The starting design is a 63-residue minibinder that rests its second and third helices, and the loop between them, against a helix of its target, an IPExxxVDY family protein from Bacteroidota. All structures and outcomes here are computed predictions, and none has been tested by experiment.

Target: MRQPKLQKNPYLSVKKKLFSVDKKNVKLTFNPEYDFSLIGISSHEKDYRLVYLINTAMSFRFVKGNDLEISNPKFSEPQVFSVFEYPADAAHRSMRFVSNRCENGYLIEEYKNMDFFLQTNGILSENELNNLMSSLKKVNTVLTVFSIEVESLKSKQKLIF

Starting design: MTAEEFLEEFEENGEEVDEEDLEILKEFLRVLGGSEFSSHPDYSYEEILEDYKELVREKRRRR

Co-folded model of the target and the binder:
Amino acid sequence: MRQPKLQKNPYLSVKKKLFSVDKKNVKLTFNPEYDFSLIGISSHEKDYRLVYLINTAMSFRFVKGNDLEISNPKFSEPQVFSVFEYPADAAHRSMRFVSNRCENGYLIEEYKNMDFFLQTNGILSENELNNLMSSLKKVNTVLTVFSIEVESLKSKQKLIF
Amino acid sequence: MTAEEFLEEFEENGEEVDEEDLEILKEFLRVLGGSEFSSHPDYSYEEILEDYKELVREKRRRR
């Protein structure tokens, strides 16, 4: 019998709770919905530094989540992209901050000039989108902010995770 | 390196931190998260420490 005790890892209890809320709420269906807005962001910052600066400037609470892994037949190893997550709360819908770069490629290849994406749950109204983009532009190390038409992406299924 | 490993080494090195800098440290570590840090290059303690210290310097410049 093994006794795996991780006494100083505060995140293990979250993983156990995610296991206990399993696929009872998810049916085996393949009806992908592109019910999200997508904003491209360019910056020279490391992902965790930019996320810290965004959190501070906009009063968000993004934290590092599980990486996004994409199988690619060109490579023996999956492509791995960092993800930061903000679960929904009373003030904000859930969101993800996702890297576009990995060691050997891009998540969305038609936007190689974007370093990161901000993905919101649900489609933002024009006012919501404009406000979010305006706030992002005020972060000093954000170089460009660009609204992306999700339906135009060839690889949009990669963003359903 | 995990945020826990960084904090352990930070404490062992006896870094002096006032209350404002400690708040920056707490938020910085929260953003870094736990064991799901695998997509980044393997960052050294010195790299992560420098990133933290730069956040502190940036905060002080805005005053």

From the binder's second helix, Glu27, Phe28, Val31 and Leu32 gather around target Tyr48 and Tyr52. From its third, Asp51, Leu55 and Glu58 meet target Arg49, with Asp51 also reaching target Lys46 and Tyr48. Each round alters the parent sequence, meaning the best design so far, and every change is in the binder.

Q: In round 1, what is the expected effect of Arg30 to Trp and Ser35 to Glu on binding?

A: Essentially none is expected, so neither is kept. On the second helix, Trp30 preserves arginine's contacts with target Arg61 and Val63 and adds a hydrogen bond to the backbone of target Phe62, to no evident benefit. Loop position 35 makes no lasting contact either way.

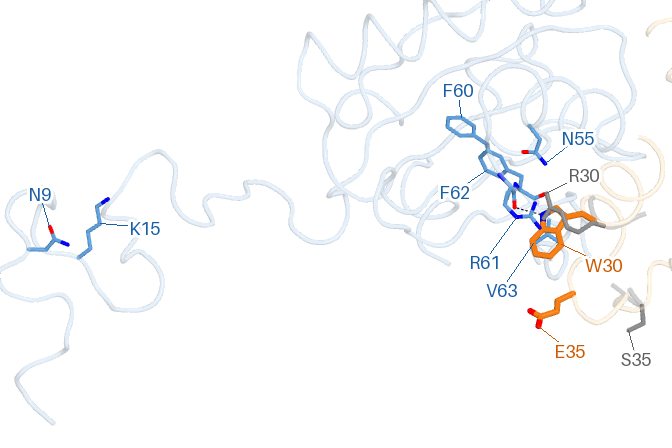
Arg30 to Trp and Ser35 to Glu, with old side chains gray, new ones orange, and target residues including Arg61, Phe62 and Val63 blue. The close-ups each come from a single predicted structure, whose polar contacts are dashed; the text follows the consensus of the predictions, so the two can differ.

Q: Round 2, true or false: Asp51 to Trp with Glu58 to Tyr would outperform the parent sequence?

A: False, it is predicted to bind far worse. The variant cannot be placed reliably on the target. These third-helix acids form salt bridges in the parent, Asp51 with target Lys46 and Glu58 with target Arg49, which bulky neutral rings cannot reproduce.

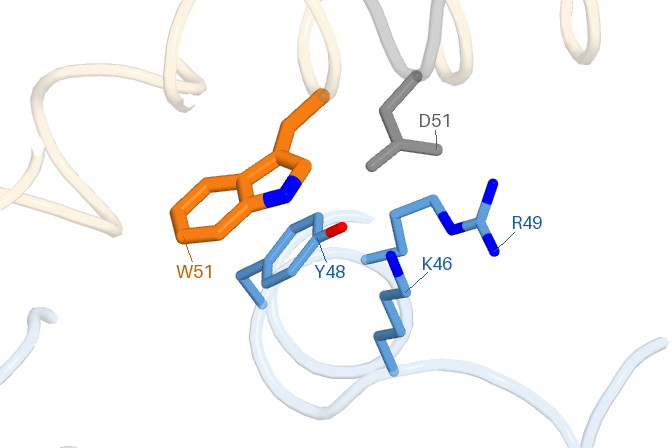
Asp51 to Trp beside target Lys46, Tyr48 and Arg49.

Q: In round 3, does Phe28 to Tyr damage binding?

A: It does; predicted binding suffers greatly. Phe28 lies against target Tyr48 and Tyr52, and with tyrosine no dependable pose emerges. The added hydroxyl may be costly to accommodate among those rings.

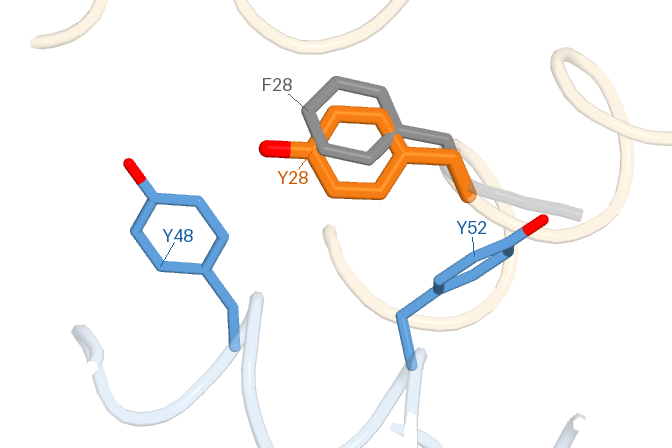
Phe28 to Tyr beside target Tyr48 and Tyr52.

Q: In round 4, what should Arg30 to Met and Tyr43 to Val do to binding?

A: They are expected to enhance it, and both enter the parent sequence. Met30 gives up target Arg61, keeps Val63 and forms a backbone hydrogen bond with target Lys64. In the loop, Val43 only grazes target Lys46 and Tyr48, where tyrosine had rested.

The binder shifts, pairing its Glu47 with target Lys46 and bringing its Leu55 against target Leu53, while its Val31 loses target Lys64 and Phe84. The new seating may explain the gain, but neither change can be credited alone.

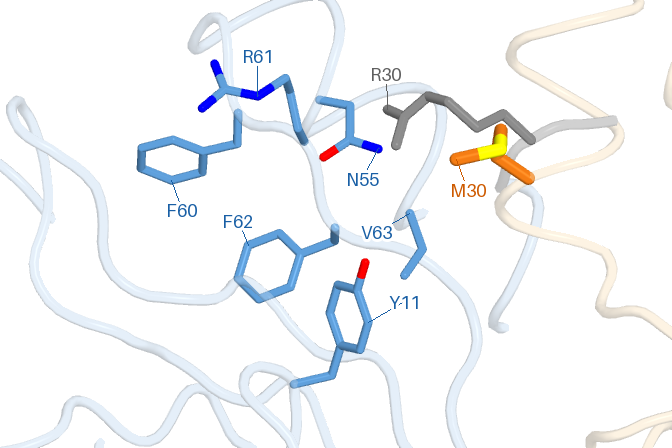
Arg30 to Met near target Arg61, Phe62 and Val63.

Q: Round 5, true or false: Gly33 to Trp with Arg62 to Leu would beat the parent sequence?

A: False, it is predicted to underperform. Loop position 33 only brushes target Lys64 even as tryptophan, and position 62, at the end of the third helix, loses a faint contact with target Thr56. The pose moves, parting binder Ile24 from target Tyr52.

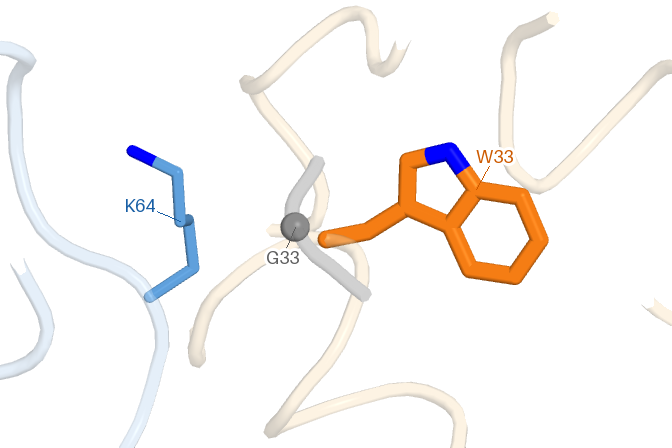
Gly33 to Trp beside target Lys64.

Q: In round 6, does Ser38 to Gln harm binding?

A: It doesn't; modelled binding is stable, and the parent sequence stands. Loop residue Ser38 hydrogen-bonds to target Asp67 and, through its backbone, Lys64. Glutamine merely skims Asp67 in a shifted pose, so those bonds appear dispensable.

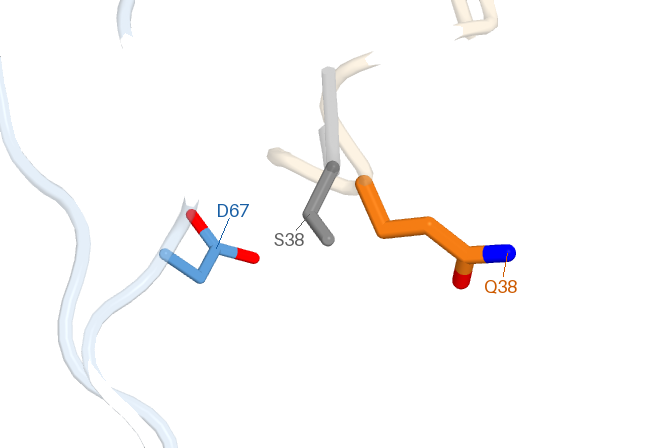
Ser38 to Gln beside target Asp67.

Q: In round 7, what effect is expected from Asp51 to Gly?

A: Binding is expected to diminish sharply, with no trustworthy pose. Glycine removes the side chain that forms a salt bridge with target Lys46 and a hydrogen bond with Tyr48, and it may also loosen the binder's helix.

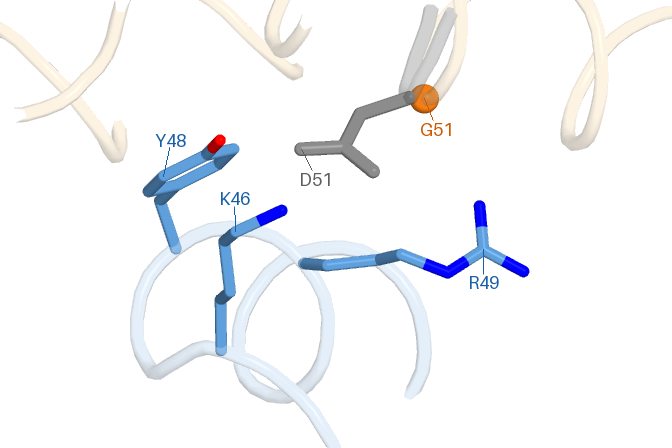
Asp51 to Gly, laid onto the earlier pose, with target Lys46, Tyr48 and Arg49.

Q: Round 8, true or false: Phe28 to Tyr with Arg62 to Lys would bind better than the parent sequence?

A: False, it is predicted to bind worse. Tyr28 still meets target Tyr48 and Tyr52, but the binder shifts: its Asp51 loses the bonds to target Lys46 and Tyr48, and its Ile24 leaves target Tyr52. Lys62 makes no steady contact. Given round 3, the hydroxyl is the likelier cause.

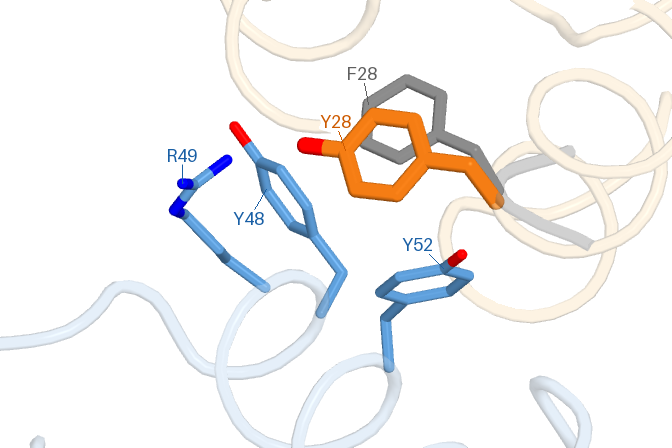
Phe28 to Tyr with target Tyr48, Arg49 and Tyr52.

Q: In round 9, does Asp51 to Asn damage binding?

A: It does; computed binding suffers. Asparagine hydrogen-bonds to target Arg49 but loses Lys46 and Tyr48 as the pose shifts. Since it is nearly the size of aspartate, the missing negative charge probably matters most.

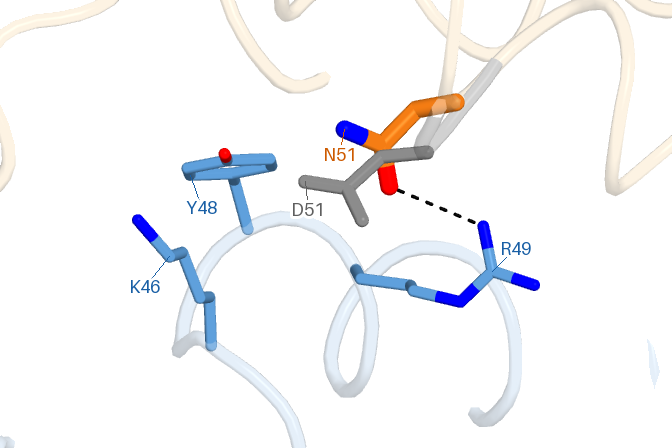
Asp51 to Asn beside target Lys46, Tyr48 and Arg49.

Q: In round 10, how should Gly33 to Ala affect binding?

A: It is expected to diminish it. The pose shifts, but both residues only graze target Lys64, so contacts offer no explanation. The loop may need a backbone shape that glycine adopts most easily.

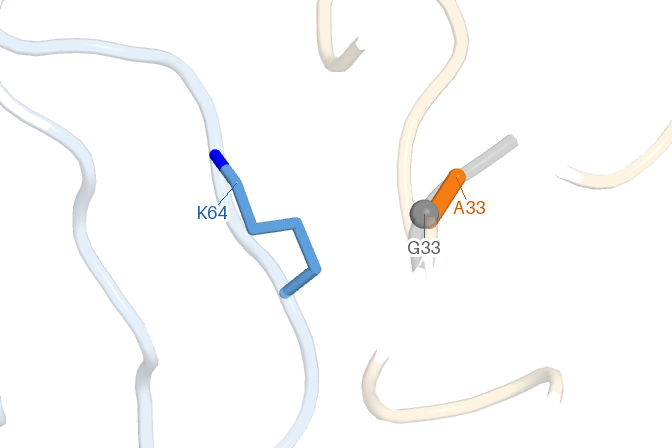
Gly33 to Ala beside target Lys64.

Q: Round 11, true or false: Val31 to Arg with Asp51 to Asn would outperform the parent sequence?

A: False, predicted binding is far worse, and the pose is uncertain. Val31 nestles among target Tyr48, Val51 and Tyr52, an unlikely home for a long charged side chain. That probably compounds the loss seen with Asn51 alone.

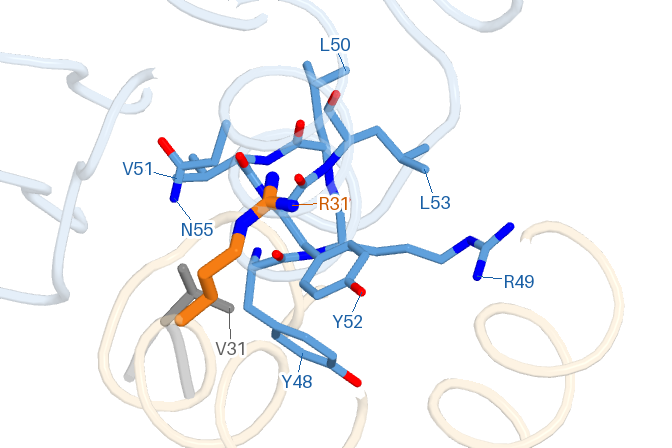
Val31 to Arg, laid onto the earlier pose, near target Tyr48, Val51 and Tyr52.

Q: In round 12, do Phe28 to Met and Ile48 to Thr harm binding?

A: They do; predicted binding suffers badly, and no reliable placement emerges. Methionine offers no flat ring to target Tyr48 and Tyr52. Binder Ile48, on the third helix, hardly reaches target Tyr48 but might support the fold, so either change could contribute.

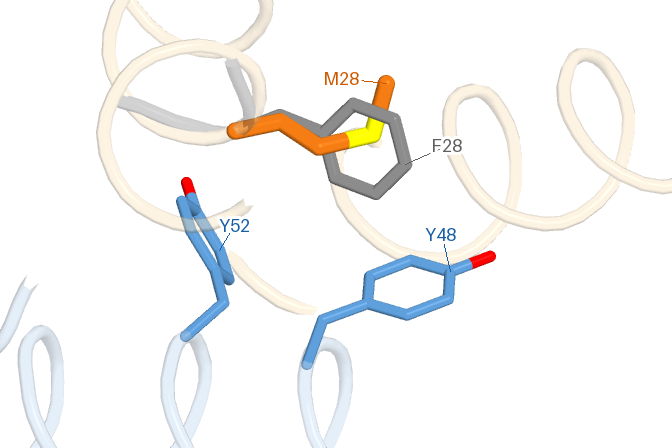
Phe28 to Met beside target Tyr48 and Tyr52.

Q: In round 13, what is the expected effect of Pro41 to Ser?

A: It is expected to enhance binding, and it joins the parent sequence. Neither residue holds a contact with the target, so the benefit seems indirect. The pose shifts, perhaps because removing proline's rigid ring lets the loop settle differently.

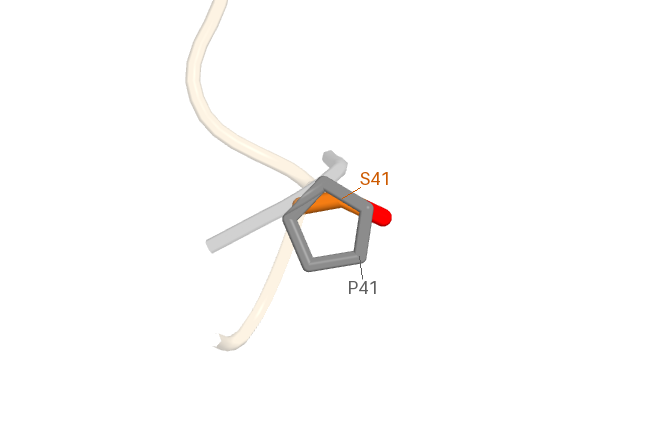
Pro41 to Ser, with no target residue close enough to draw.

Q: Round 14, true or false: Ser35 to Asn with His40 to Leu would beat the parent sequence?

A: False, it is predicted to underperform. In the loop, Asn35 gains a hydrogen bond to the backbone of target Lys64, and position 40 moves from target Val80 to Cys102. Binder Val31 and Phe37 also gain contacts, but its Ile24 leaves target Tyr52 and its Met30 leaves target Val63 and Lys64. Those losses may outweigh the gains.

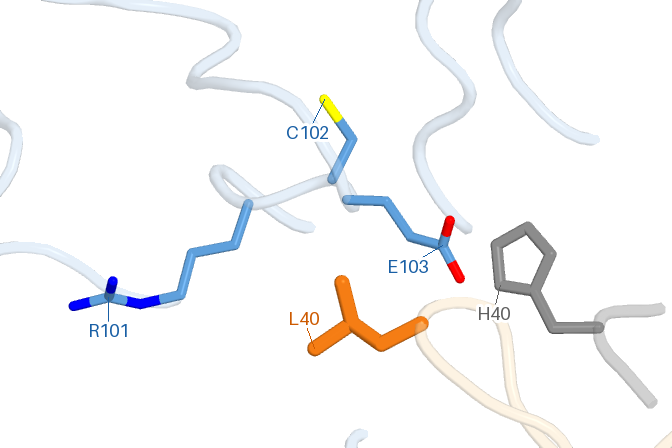
His40 to Leu, with the old binder laid onto the new pose, near target Arg101, Cys102 and Glu103.

Q: In round 15, do Phe28 to Arg and Glu54 to Arg damage binding?

A: They do; modelled binding falls steeply, leaving no credible pose. One arginine replaces the ring against target Tyr48 and Tyr52. The other replaces a third-helix acid lying against target Arg49, where like charges would probably repel.

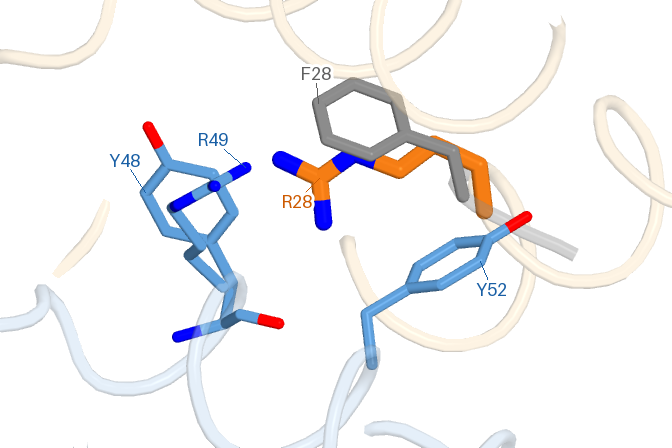
Phe28 to Arg with target Tyr48, Arg49 and Tyr52.

Q: In round 16, what should Ile24 to Val and Glu54 to Ser do to binding?

A: They are expected to enhance it, and both are carried forward. On the second helix, the smaller Val24 still touches target Tyr52, which gains a hydrogen bond from binder Glu27. Ser54 hydrogen-bonds to target Arg49, where glutamate only rested, although binder Asp51 loses its backbone bond to that arginine. The new polar contacts may explain the gain, but the two changes are not tested separately.

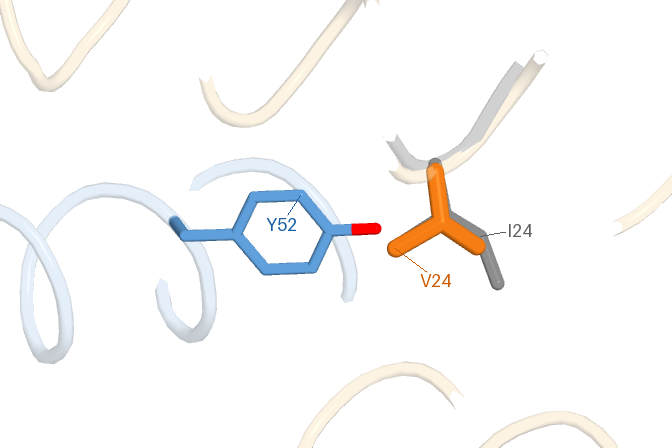
Ile24 to Val beside target Tyr52.

Q: Round 17, true or false: Ser35 to Asn alone would outperform the parent sequence?

A: False, the two are predicted to tie, so serine stays. Neither residue engages the target steadily, and the bond to target Lys64 from round 14 does not recur.

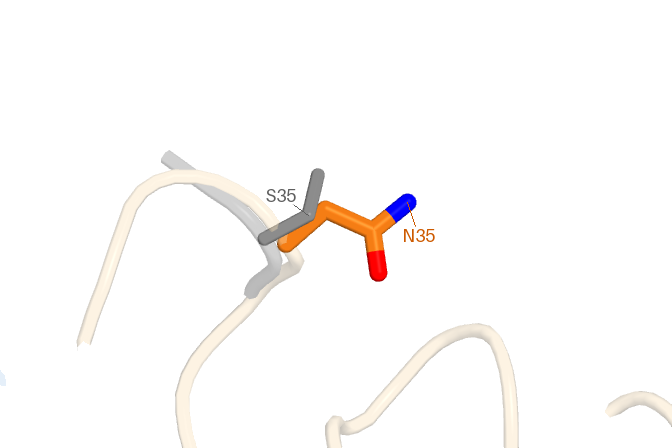
Ser35 to Asn, with no target residue near enough to draw.

Q: In round 18, do Ser39 to Phe and Leu55 to Arg harm binding?

A: They do; predicted binding suffers greatly. In the loop, Phe39 trades a faint touch on target Asp67 for contact with Lys64. Leu55 spans target Arg49, Tyr52 and Leu53, whereas arginine holds only Tyr52, with an added hydrogen bond. Binder Val24 loses target Tyr52, binder Phe28 loses target Tyr48, and the Asp51 salt bridge switches from target Lys46 to Arg49. Disrupted nonpolar packing is a plausible cause.

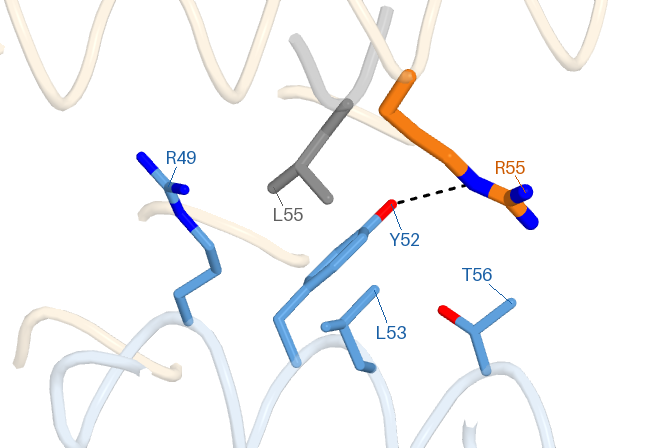
Leu55 to Arg with target Arg49, Tyr52, Leu53 and Thr56.

Q: In round 19, what effect is expected from Gly33 to Trp alone?

A: Binding is expected to diminish greatly. Tryptophan still only brushes target Lys64, while the shifted binder pulls its Val24 off target Tyr52 and its Phe37 off target Lys64 and Gly65, despite gains elsewhere. As with alanine, a side chain here may distort the loop.

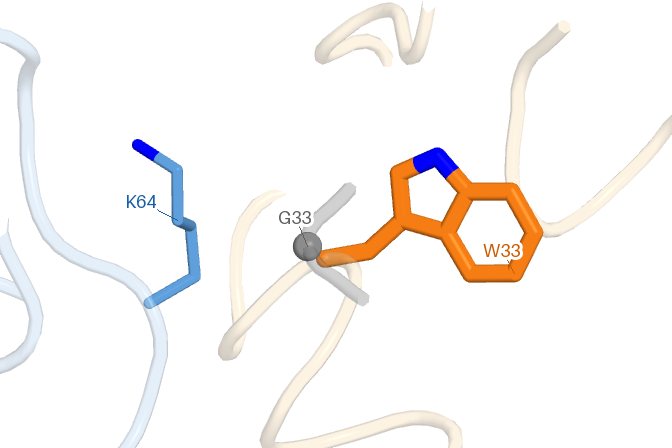
Gly33 to Trp near target Lys64.

The best design overall comes from round 16 and carries Ile24 to Val, Arg30 to Met, Pro41 to Ser, Tyr43 to Val and Glu54 to Ser. It is predicted to bind far better than the starting design, with a confidently modelled interface.

Final design: MTAEEFLEEFEENGEEVDEEDLEVLKEFLMVLGGSEFSSHSDVSYEEILEDYKSLVREKRRRR

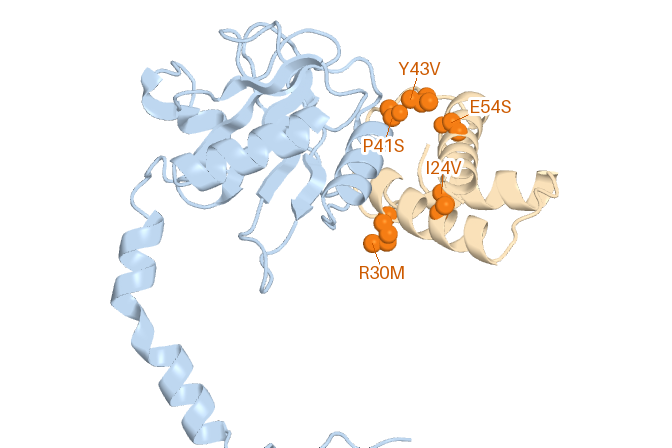
The whole final complex, with the target pale blue, the binder pale orange and side chains that differ from the start as orange spheres.

The predictions favor a nonpolar binder face around target Tyr48 and Tyr52: phenylalanine at 28 and aliphatic side chains at 24, 31, 32 and 55, edged by a hydrogen bond from Glu27. Beside this face, they favor acids at binder positions 47 and especially 51 to pair with target Lys46, and a small polar residue at 54 suits target Arg49. Binder Met30 and Phe37 cover the target loop from Val63 to Asn66, while the binder's own loop does best with glycine at 33, serine at 41 and, alongside Met30, valine at 43.

They disfavor removing the charge at 51, adding a hydroxyl at 28 or replacing Gly33, and every variant with arginine at 28, 31 or 55 fares far worse, though each carries a second change. New contacts at the rim bring little predicted reward when the central packing slips.